The starting design is a nanobody (VHH) modeled against a WGR domain-containing protein from Oxalobacteraceae.

Target sequence: MIDPTDSVTRFIPHPVRLDFVSATRTYSIALDRDLFDQWTVTRSWARKENNLRGKRITHVDSFEAGMAMVQAIARVREKRGYQPA

Starting nanobody: EVQLVESGGGVVQPGRSLRLSCAASGFNLFFDFNHWVRQAPGKGLEWIGNIFSSSFINYNPSLKSLVTISRDDSTNTLYLQMNSLRAEDTAIYYCAKADKFPGYEISVDGLDYWGKGTLVTVSS

Here is the predicted structure of the unmutated complex.
Amino acid sequence: MIDPTDSVTRFIPHPVRLDFVSATRTYSIALDRDLFDQWTVTRSWARKENNLRGKRITHVDSFEAGMAMVQAIARVREKRGYQPA
Amino acid sequence: EVQLVESGGGVVQPGRSLRLSCAASGFNLFFDFNHWVRQAPGKGLEWIGNIFSSSFINYNPSLKSLVTISRDDSTNTLYLQMNSLRAEDTAIYYCAKADKFPGYEISVDGLDYWGKGTLVTVSS
Repeated sequence: MIDPTDSVTRFIPHPVRLDFVSATRTYSIALDRDLFDQWTVTRSWARKENNLRGKRITHVDSFEAGMAMVQAIARVREKRGYQPA
Repeated sequence: EVQLVESGGGVVQPGRSLRLSCAASGFNLFFDFNHWVRQAPGKGLEWIGNIFSSSFINYNPSLKSLVTISRDDSTNTLYLQMNSLRAEDTAIYYCAKADKFPGYEISVDGLDYWGKGTLVTVSS
């Protein structure tokens, strides 16, 4: 347990990027600010064989909400057998 | 079963460098927030930093110039590099993990799993 006088340590929110691969696909997740300075989660994927690709952008209310989404998406990729790239 | 095992501690002279390791099993470091924390004799726990992916690494501002956190996904091992060690860096060093993002105001009571620690003694 933290001593109350040793209190909370802070860091400044900054961008996050995760890259994954499976046998047939690449996949990435990024949390970053958009051109309107809003936090967004971007998911990108591509098939290795035919270069078909997709992208999804989701606006989030806060850095914390964005990190929760990134982690949730990453756990789904883990269950589907993706490996870190 | 989630396990974290620290190693690399020992006695070192002031000014020297030391790298600590944390071997993780039962989970994949890549998908969780992984932390280093230390406790000097008679003191409270002090958060050193965390890592979530190779692109998201955060440090306690008071220790930022002294430490580097990294990890090797292929061996599921977390590292803490410490440079220019001082007597006040004498502590038990722990690795720990959290299942979810603990926020950017870090408190050690949000850490779910802890290793046993490795002792670093900085002594002339």

Residues are numbered sequentially along each chain, not by an antibody scheme. All structures and binding effects here are computed, and none has been checked by experiment.

The binder's Phe52 and Phe56 in CDR2 and Phe101 in CDR3 cover a largely hydrophobic target surface that includes Phe11, Val16, Phe63 and Met67. In CDR1, Phe30 and Phe31 lie against target Phe20, while Asp32 pairs with target Arg75. The CDR3 backbone hydrogen-bonds to a target loop at Thr9 and Phe11. Each candidate is made from the reference, the best design so far, and compared with it.

## Candidate 1: K100I/Y104F

In CDR3, Lys100 only grazes target Gln71. Tyr104 shares a backbone hydrogen bond with target Phe11 and rests against Phe11, Pro13, Phe63 and Glu64.

Predicted binding is essentially unchanged, and the reference stays. Ile100 remains peripheral, while Phe104 keeps the tyrosine's contacts and adds target Ile12, suggesting that the hydroxyl matters little.

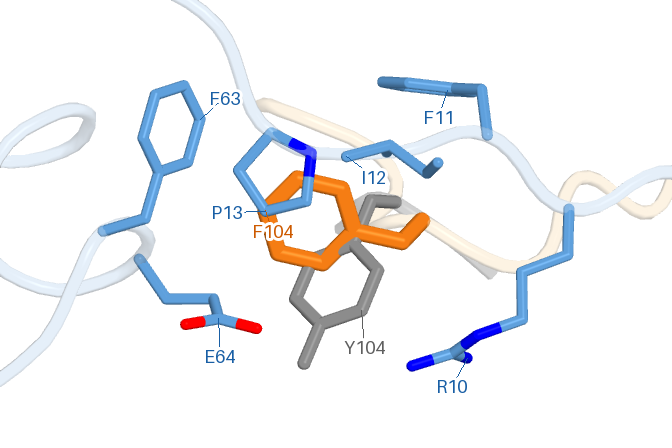
Y104F near target Phe11, Ile12, Pro13 and Phe63, with the old side chain gray, the new one orange and target residues blue. Only one of the repeated predictions is pictured each time, with dashes for its possible hydrogen bonds; the text goes by what most predictions agree on, which may be fewer bonds.

## Candidate 2: K100P

Proline replaces Lys100, which makes only glancing contact with target Gln71.

The calculation disfavors the change and yields no reliable pose. Proline restricts the backbone, so it may disturb the neighboring Asp99 and Phe101, whose backbones both hydrogen-bond to target Gln71.

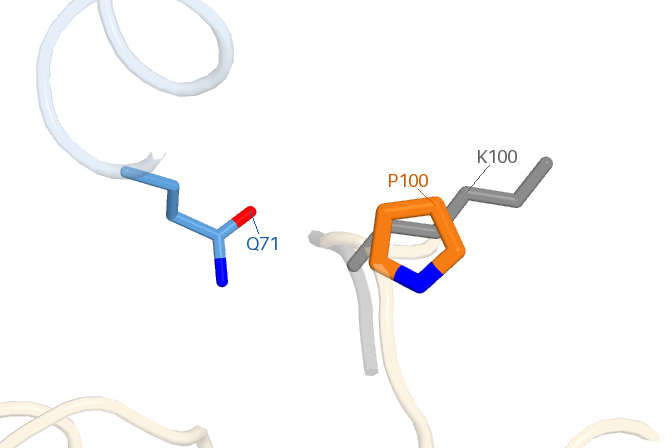
K100P beside target Gln71.

## Candidate 3: G103N/Y104F

Gly103 brushes target Phe11, and Tyr104 lies against Phe11, Pro13, Phe63 and Glu64.

The pair comes out level in the prediction and is not kept. Asn103 stays marginal, and Phe104 preserves the old contacts. Elsewhere, binder Phe31 gains contact with target Arg75, while binder Asn60 leaves target Thr9 and binder Phe101 loses its hydrogen bond to target Gln71. These shifts may offset one another.

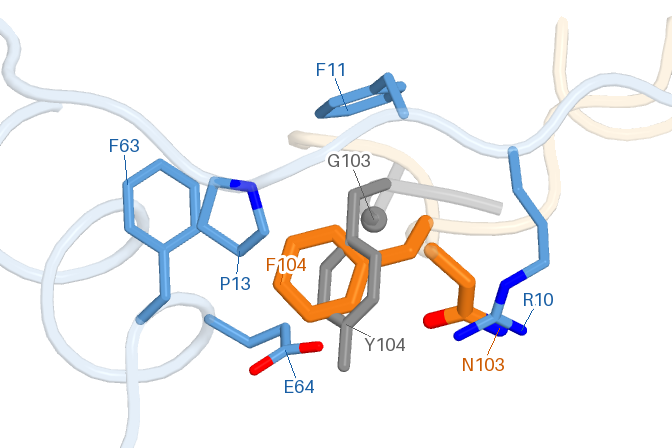
G103N/Y104F with target Phe11, Pro13, Phe63 and Glu64.

## Candidate 4: F30L/F33L

Two CDR1 rings become leucines. Phe30 sits against target Phe20 and Pro84, and Phe33 against Met67 and Gln71 on the target helix.

Predicted binding is weaker, and the new contacts are uncertain. Leucine is hydrophobic but smaller, so one or both sites probably benefit from a broad aromatic face.

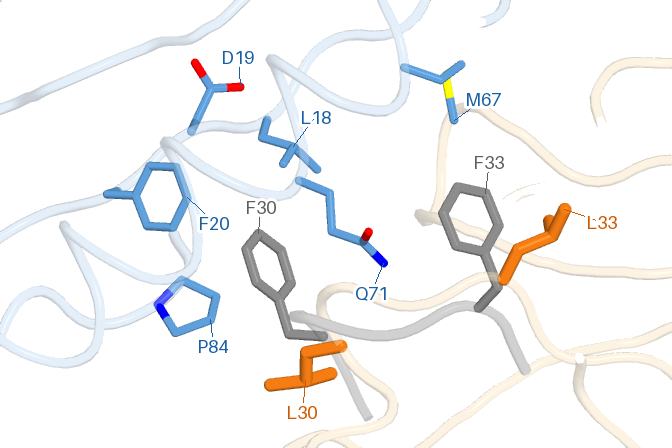
F30L/F33L near target Phe20, Met67, Gln71 and Pro84.

## Candidate 5: F31D/D32Q

Phe31 nestles among target Phe20, Ala74 and Glu78, and Asp32 forms the salt bridge to target Arg75.

This candidate falls far behind in the prediction, with no dependable pose. A likely cost is trading a ring for a negative charge near target Glu78 while also giving up the salt bridge, though the two effects cannot be separated.

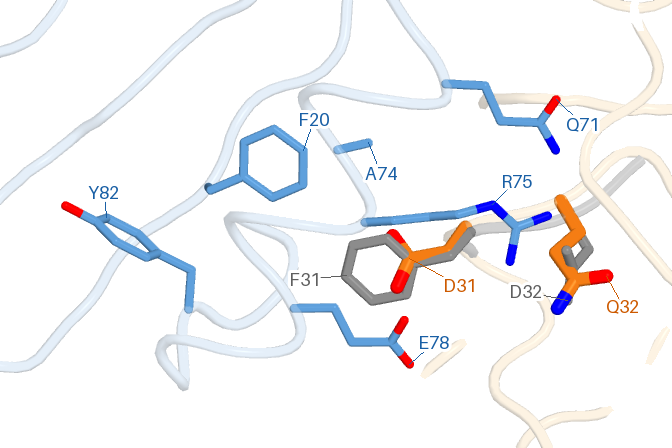
F31D/D32Q laid onto the reference pose, with target Phe20, Ala74, Arg75 and Glu78.

## Candidate 6: D32Q/I57S

Asp32, the partner of target Arg75, changes along with CDR2 Ile57, which scarcely reaches target His14.

The pair is predicted to diminish binding, and its placement is unresolved. Neutral glutamine cannot form a salt bridge, which may explain the loss, although serine could also unsettle CDR2.

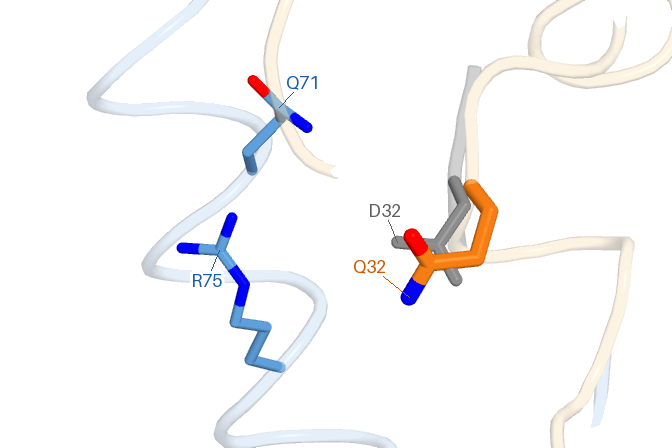
D32Q with target Gln71 and Arg75.

## Candidate 7: S55F/I57D

Ser55 hydrogen-bonds to the backbone of Arg17 in a target strand, and Ile57 lightly touches target His14.

The calculation strongly disfavors this pair and gives no trustworthy contacts. Phenylalanine lacks the serine hydroxyl and may crowd the strand, while aspartate may bring a poorly accommodated charge.

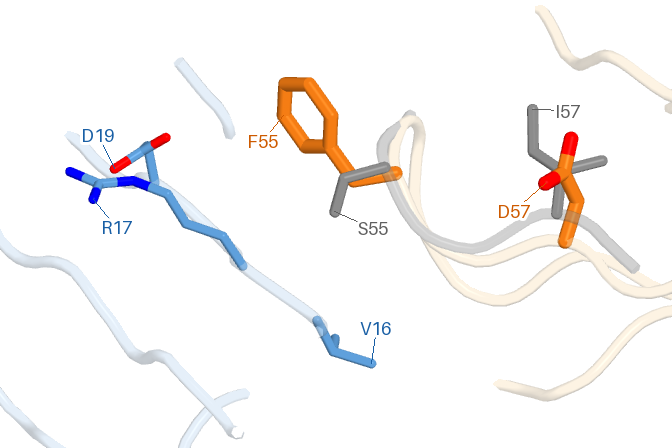
S55F/I57D beside target Val16, Arg17 and Asp19.

## Candidate 8: F31H/N58L

Phe31 contacts target Phe20, Ala74 and Glu78. In CDR2, Asn58 leans on target Phe11 and hydrogen-bonds to target His14.

The candidate comes out behind in the prediction, without a settled pose. Histidine is smaller and more polar than phenylalanine, and leucine's side chain cannot hydrogen-bond, so either mutation could be responsible.

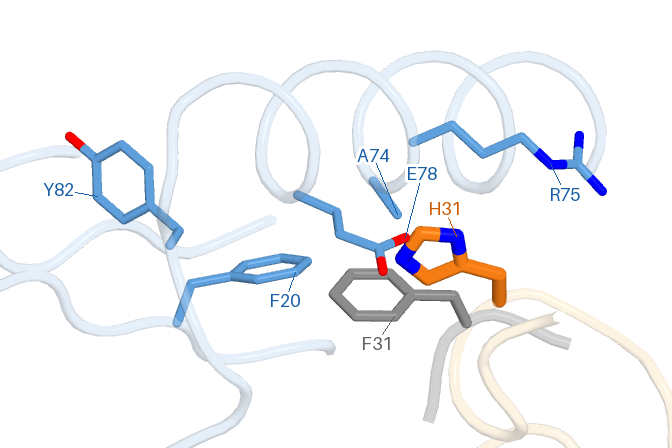
F31H among target Phe20, Ala74 and Glu78.

## Candidate 9: F33R/V108I

Phe33 covers target Met67 and Gln71, whereas Val108 in CDR3 has no consistent target contact.

Predicted binding is much weaker, and the complex cannot be placed with confidence. Putting a charged arginine against target Met67 seems a likelier cause than the conservative V108I, but neither is tested alone.

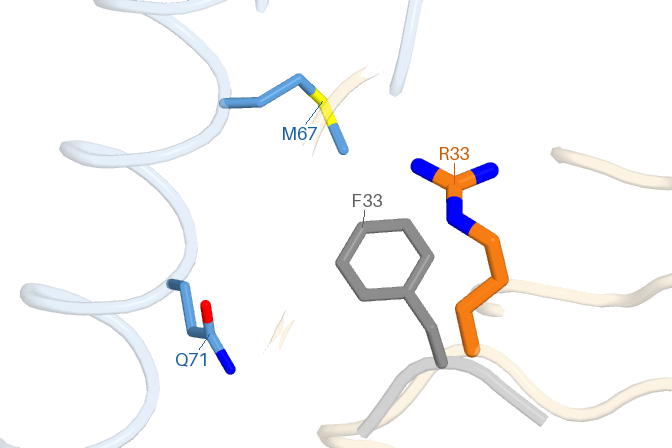
F33R with target Met67 and Gln71.

## Candidate 10: F101G/Y104M

Phe101 and Tyr104 both contact target Phe11, Phe63 and Glu64. The first also reaches target Met67, and the second target Pro13.

The mutations are disfavored by the calculation, and the resulting geometry is unclear. Glycine removes a central ring and probably loosens CDR3, while methionine's share is unknown. The starting design is still the reference.

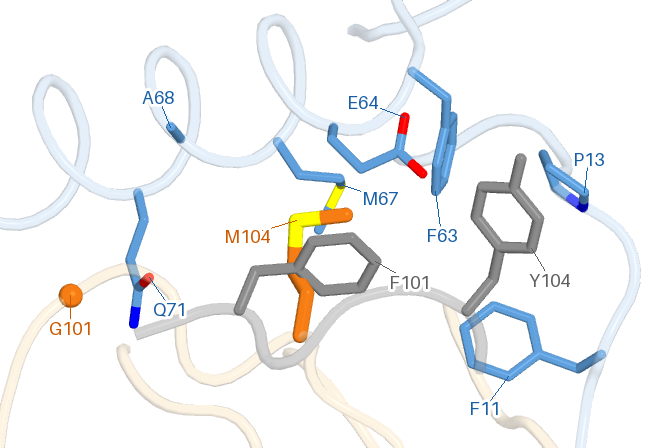
F101G/Y104M laid onto the reference pose, with target Phe11, Pro13, Phe63, Glu64 and Met67.

## Candidate 11: D99W/Y104L

Asp99 in CDR3 hydrogen-bonds through its backbone to target Gln71 and Arg75. Tyr104 occupies the patch formed by target Phe11, Pro13, Phe63 and Glu64.

Together the mutations are predicted to boost binding, and this becomes the reference. Trp99 keeps the backbone bonds and lies against target Arg75. Leu104 retains the tyrosine's contacts and adds target Arg10, while binder Asn60 loses touch with target Thr9. Better packing at either mutated position could account for the gain.

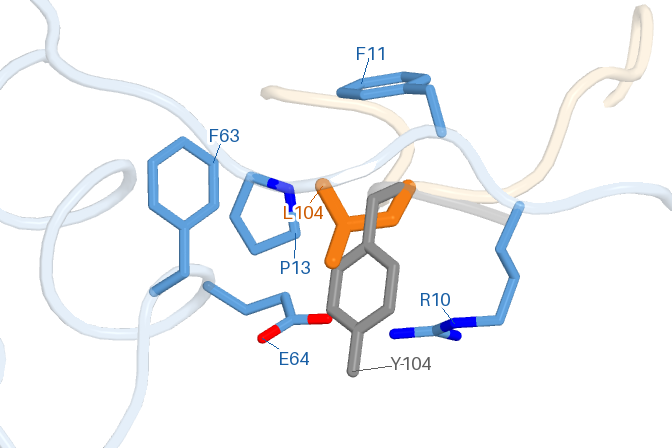
Y104L with target Arg10, Phe11, Pro13, Phe63 and Glu64.

## Candidate 12: F31W/F56W

Both rings grow. Phe31 touches target Phe20, Ala74 and Glu78, and Phe56 sits among target Phe11, His14, Val16, Phe63 and Met67.

The prediction puts this candidate behind the reference. Trp31 keeps its contacts and adds a backbone hydrogen bond to target Arg75, but Trp56 loses target Met67, and binder Phe52 loses target Val70. The larger ring at 56 may fit the central surface less well.

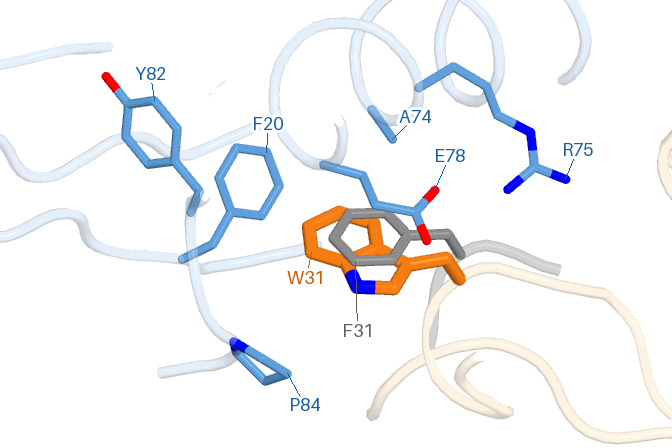
F31W near target Phe20, Ala74, Arg75 and Glu78.

## Candidate 13: S53G

Ser53 in CDR2 hydrogen-bonds to the backbone of target Arg17.

With glycine, predicted binding is stronger, and the mutation is carried forward. Gly53 itself only skims target Arg17 and Leu18. Its neighbor Ser54, however, now bonds backbone to backbone with target Arg17 and also hydrogen-bonds to the backbone of target Asp19. Glycine's flexibility probably lets CDR2 settle along the strand.

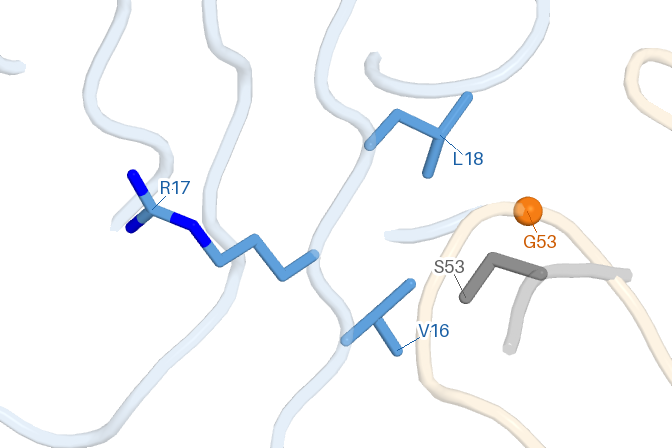
S53G beside target Val16, Arg17 and Leu18.

## Candidate 14: W99D/S107K

Trp99, whose backbone bonds to target Gln71 and Arg75, returns to aspartate. Ser107 in CDR3 makes faint contact with target Ser7 and Val8.

The calculation favors the pair, making it the new reference. Asp99 holds the same backbone bonds, and Lys107 rests against target Val8. Lysine's long aliphatic stem may supply packing that serine cannot, and tryptophan appears unnecessary at 99, though neither effect is isolated.

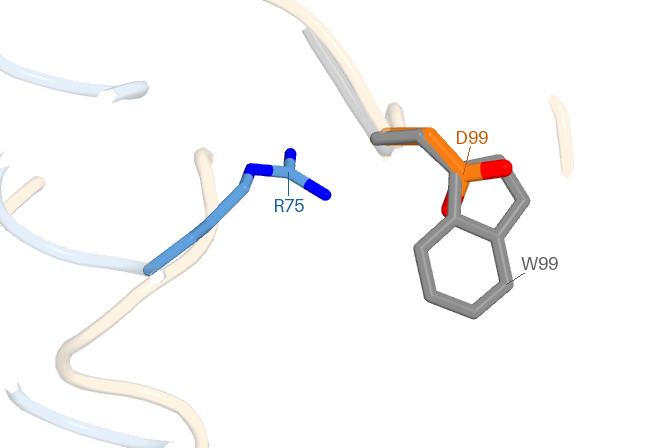
W99D with target Arg75.

## Candidate 15: L104I/I106V

Leu104 contacts target Phe11, Pro13, Phe63 and Glu64, and Ile106 also touches Phe11. Their backbones pair with target Phe11 and Thr9, respectively.

The prediction is about even, so the reference stands. Both backbone pairings persist, Val106 still reaches target Phe11, and Ile104 exchanges target Glu64 for Arg10. This stretch seems to tolerate modest changes in side-chain shape.

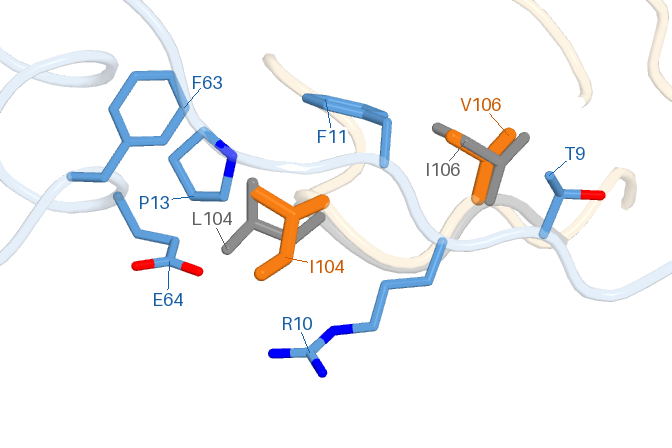
L104I/I106V with target Thr9, Arg10, Phe11, Pro13 and Phe63.

## Candidate 16: N58D

Asn58, which touches target Phe11 and hydrogen-bonds to target His14, becomes its charged counterpart.

The mutation is predicted to diminish binding sharply. Asp58 keeps both partners and binder Glu105 gains contact with target Arg10, but framework Leu45 loses its contacts with target Asp6, and framework Trp47 its backbone bond to target Ser7. The local contacts do not explain so large a drop. One possibility is the cost of partly burying a charge beside target Phe11.

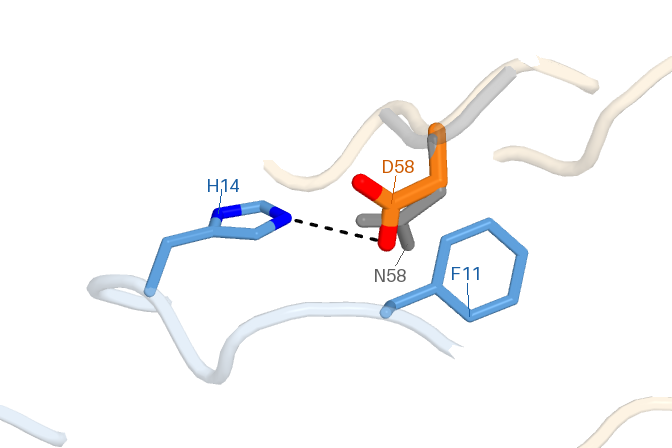
N58D with target Phe11 and His14.

## Candidate 17: L104T

Leu104, lying against target Phe11, Pro13, Phe63 and Glu64, gives way to the smaller, polar threonine.

Predicted binding hardly moves, and leucine is retained. Thr104 loses target Glu64 but keeps the other contacts and the backbone bond, while binder Glu105 picks up target Arg10. Backbone pairing may matter more here than the exact side chain.

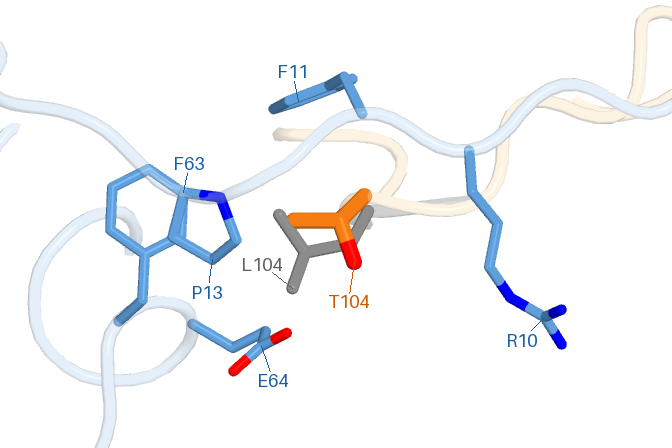
L104T near target Arg10, Phe11, Pro13, Phe63 and Glu64.

## The resulting design

Candidate 14 is the best overall and comes out far ahead of the start in the prediction. It carries S53G/Y104L/S107K.

Final sequence: EVQLVESGGGVVQPGRSLRLSCAASGFNLFFDFNHWVRQAPGKGLEWIGNIFGSSFINYNPSLKSLVTISRDDSTNTLYLQMNSLRAEDTAIYYCAKADKFPGLEIKVDGLDYWGKGTLVTVSS

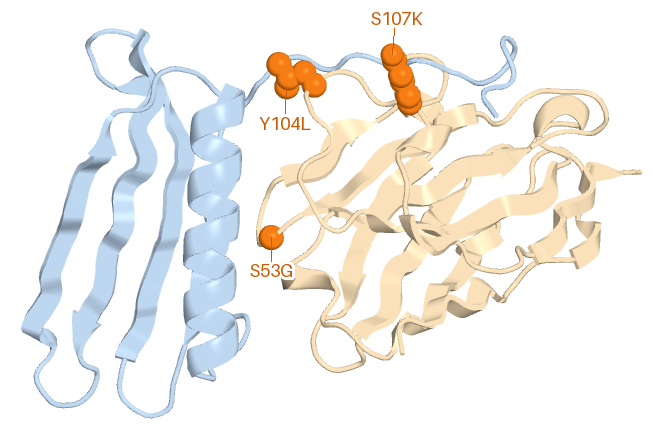
The final complex, with the target pale blue, the binder pale orange and the side chains that differ from the start as orange spheres.

## What the target wants

The predictions favor keeping phenylalanines at binder positions 30, 31, 33, 56 and 101, which join the unvaried Phe52 in covering the target's helix, strand and nearby loops. Variants with smaller, charged or bulkier residues there fall behind, although each carries two mutations. They also favor Asp32 opposite target Arg75, and neutral Asn58 rather than aspartate beside target Phe11 and His14.

Along the target strand, the calculations prefer small residues, with Gly53 next to the hydrogen-bonding Ser54 and Ser55. In CDR3, the favored designs preserve the backbone bonds at 99, 101, 104 and 106 and avoid proline at 100. Position 104 accepts leucine, isoleucine or threonine, and the best design places a long lysine side chain at 107, against target Val8.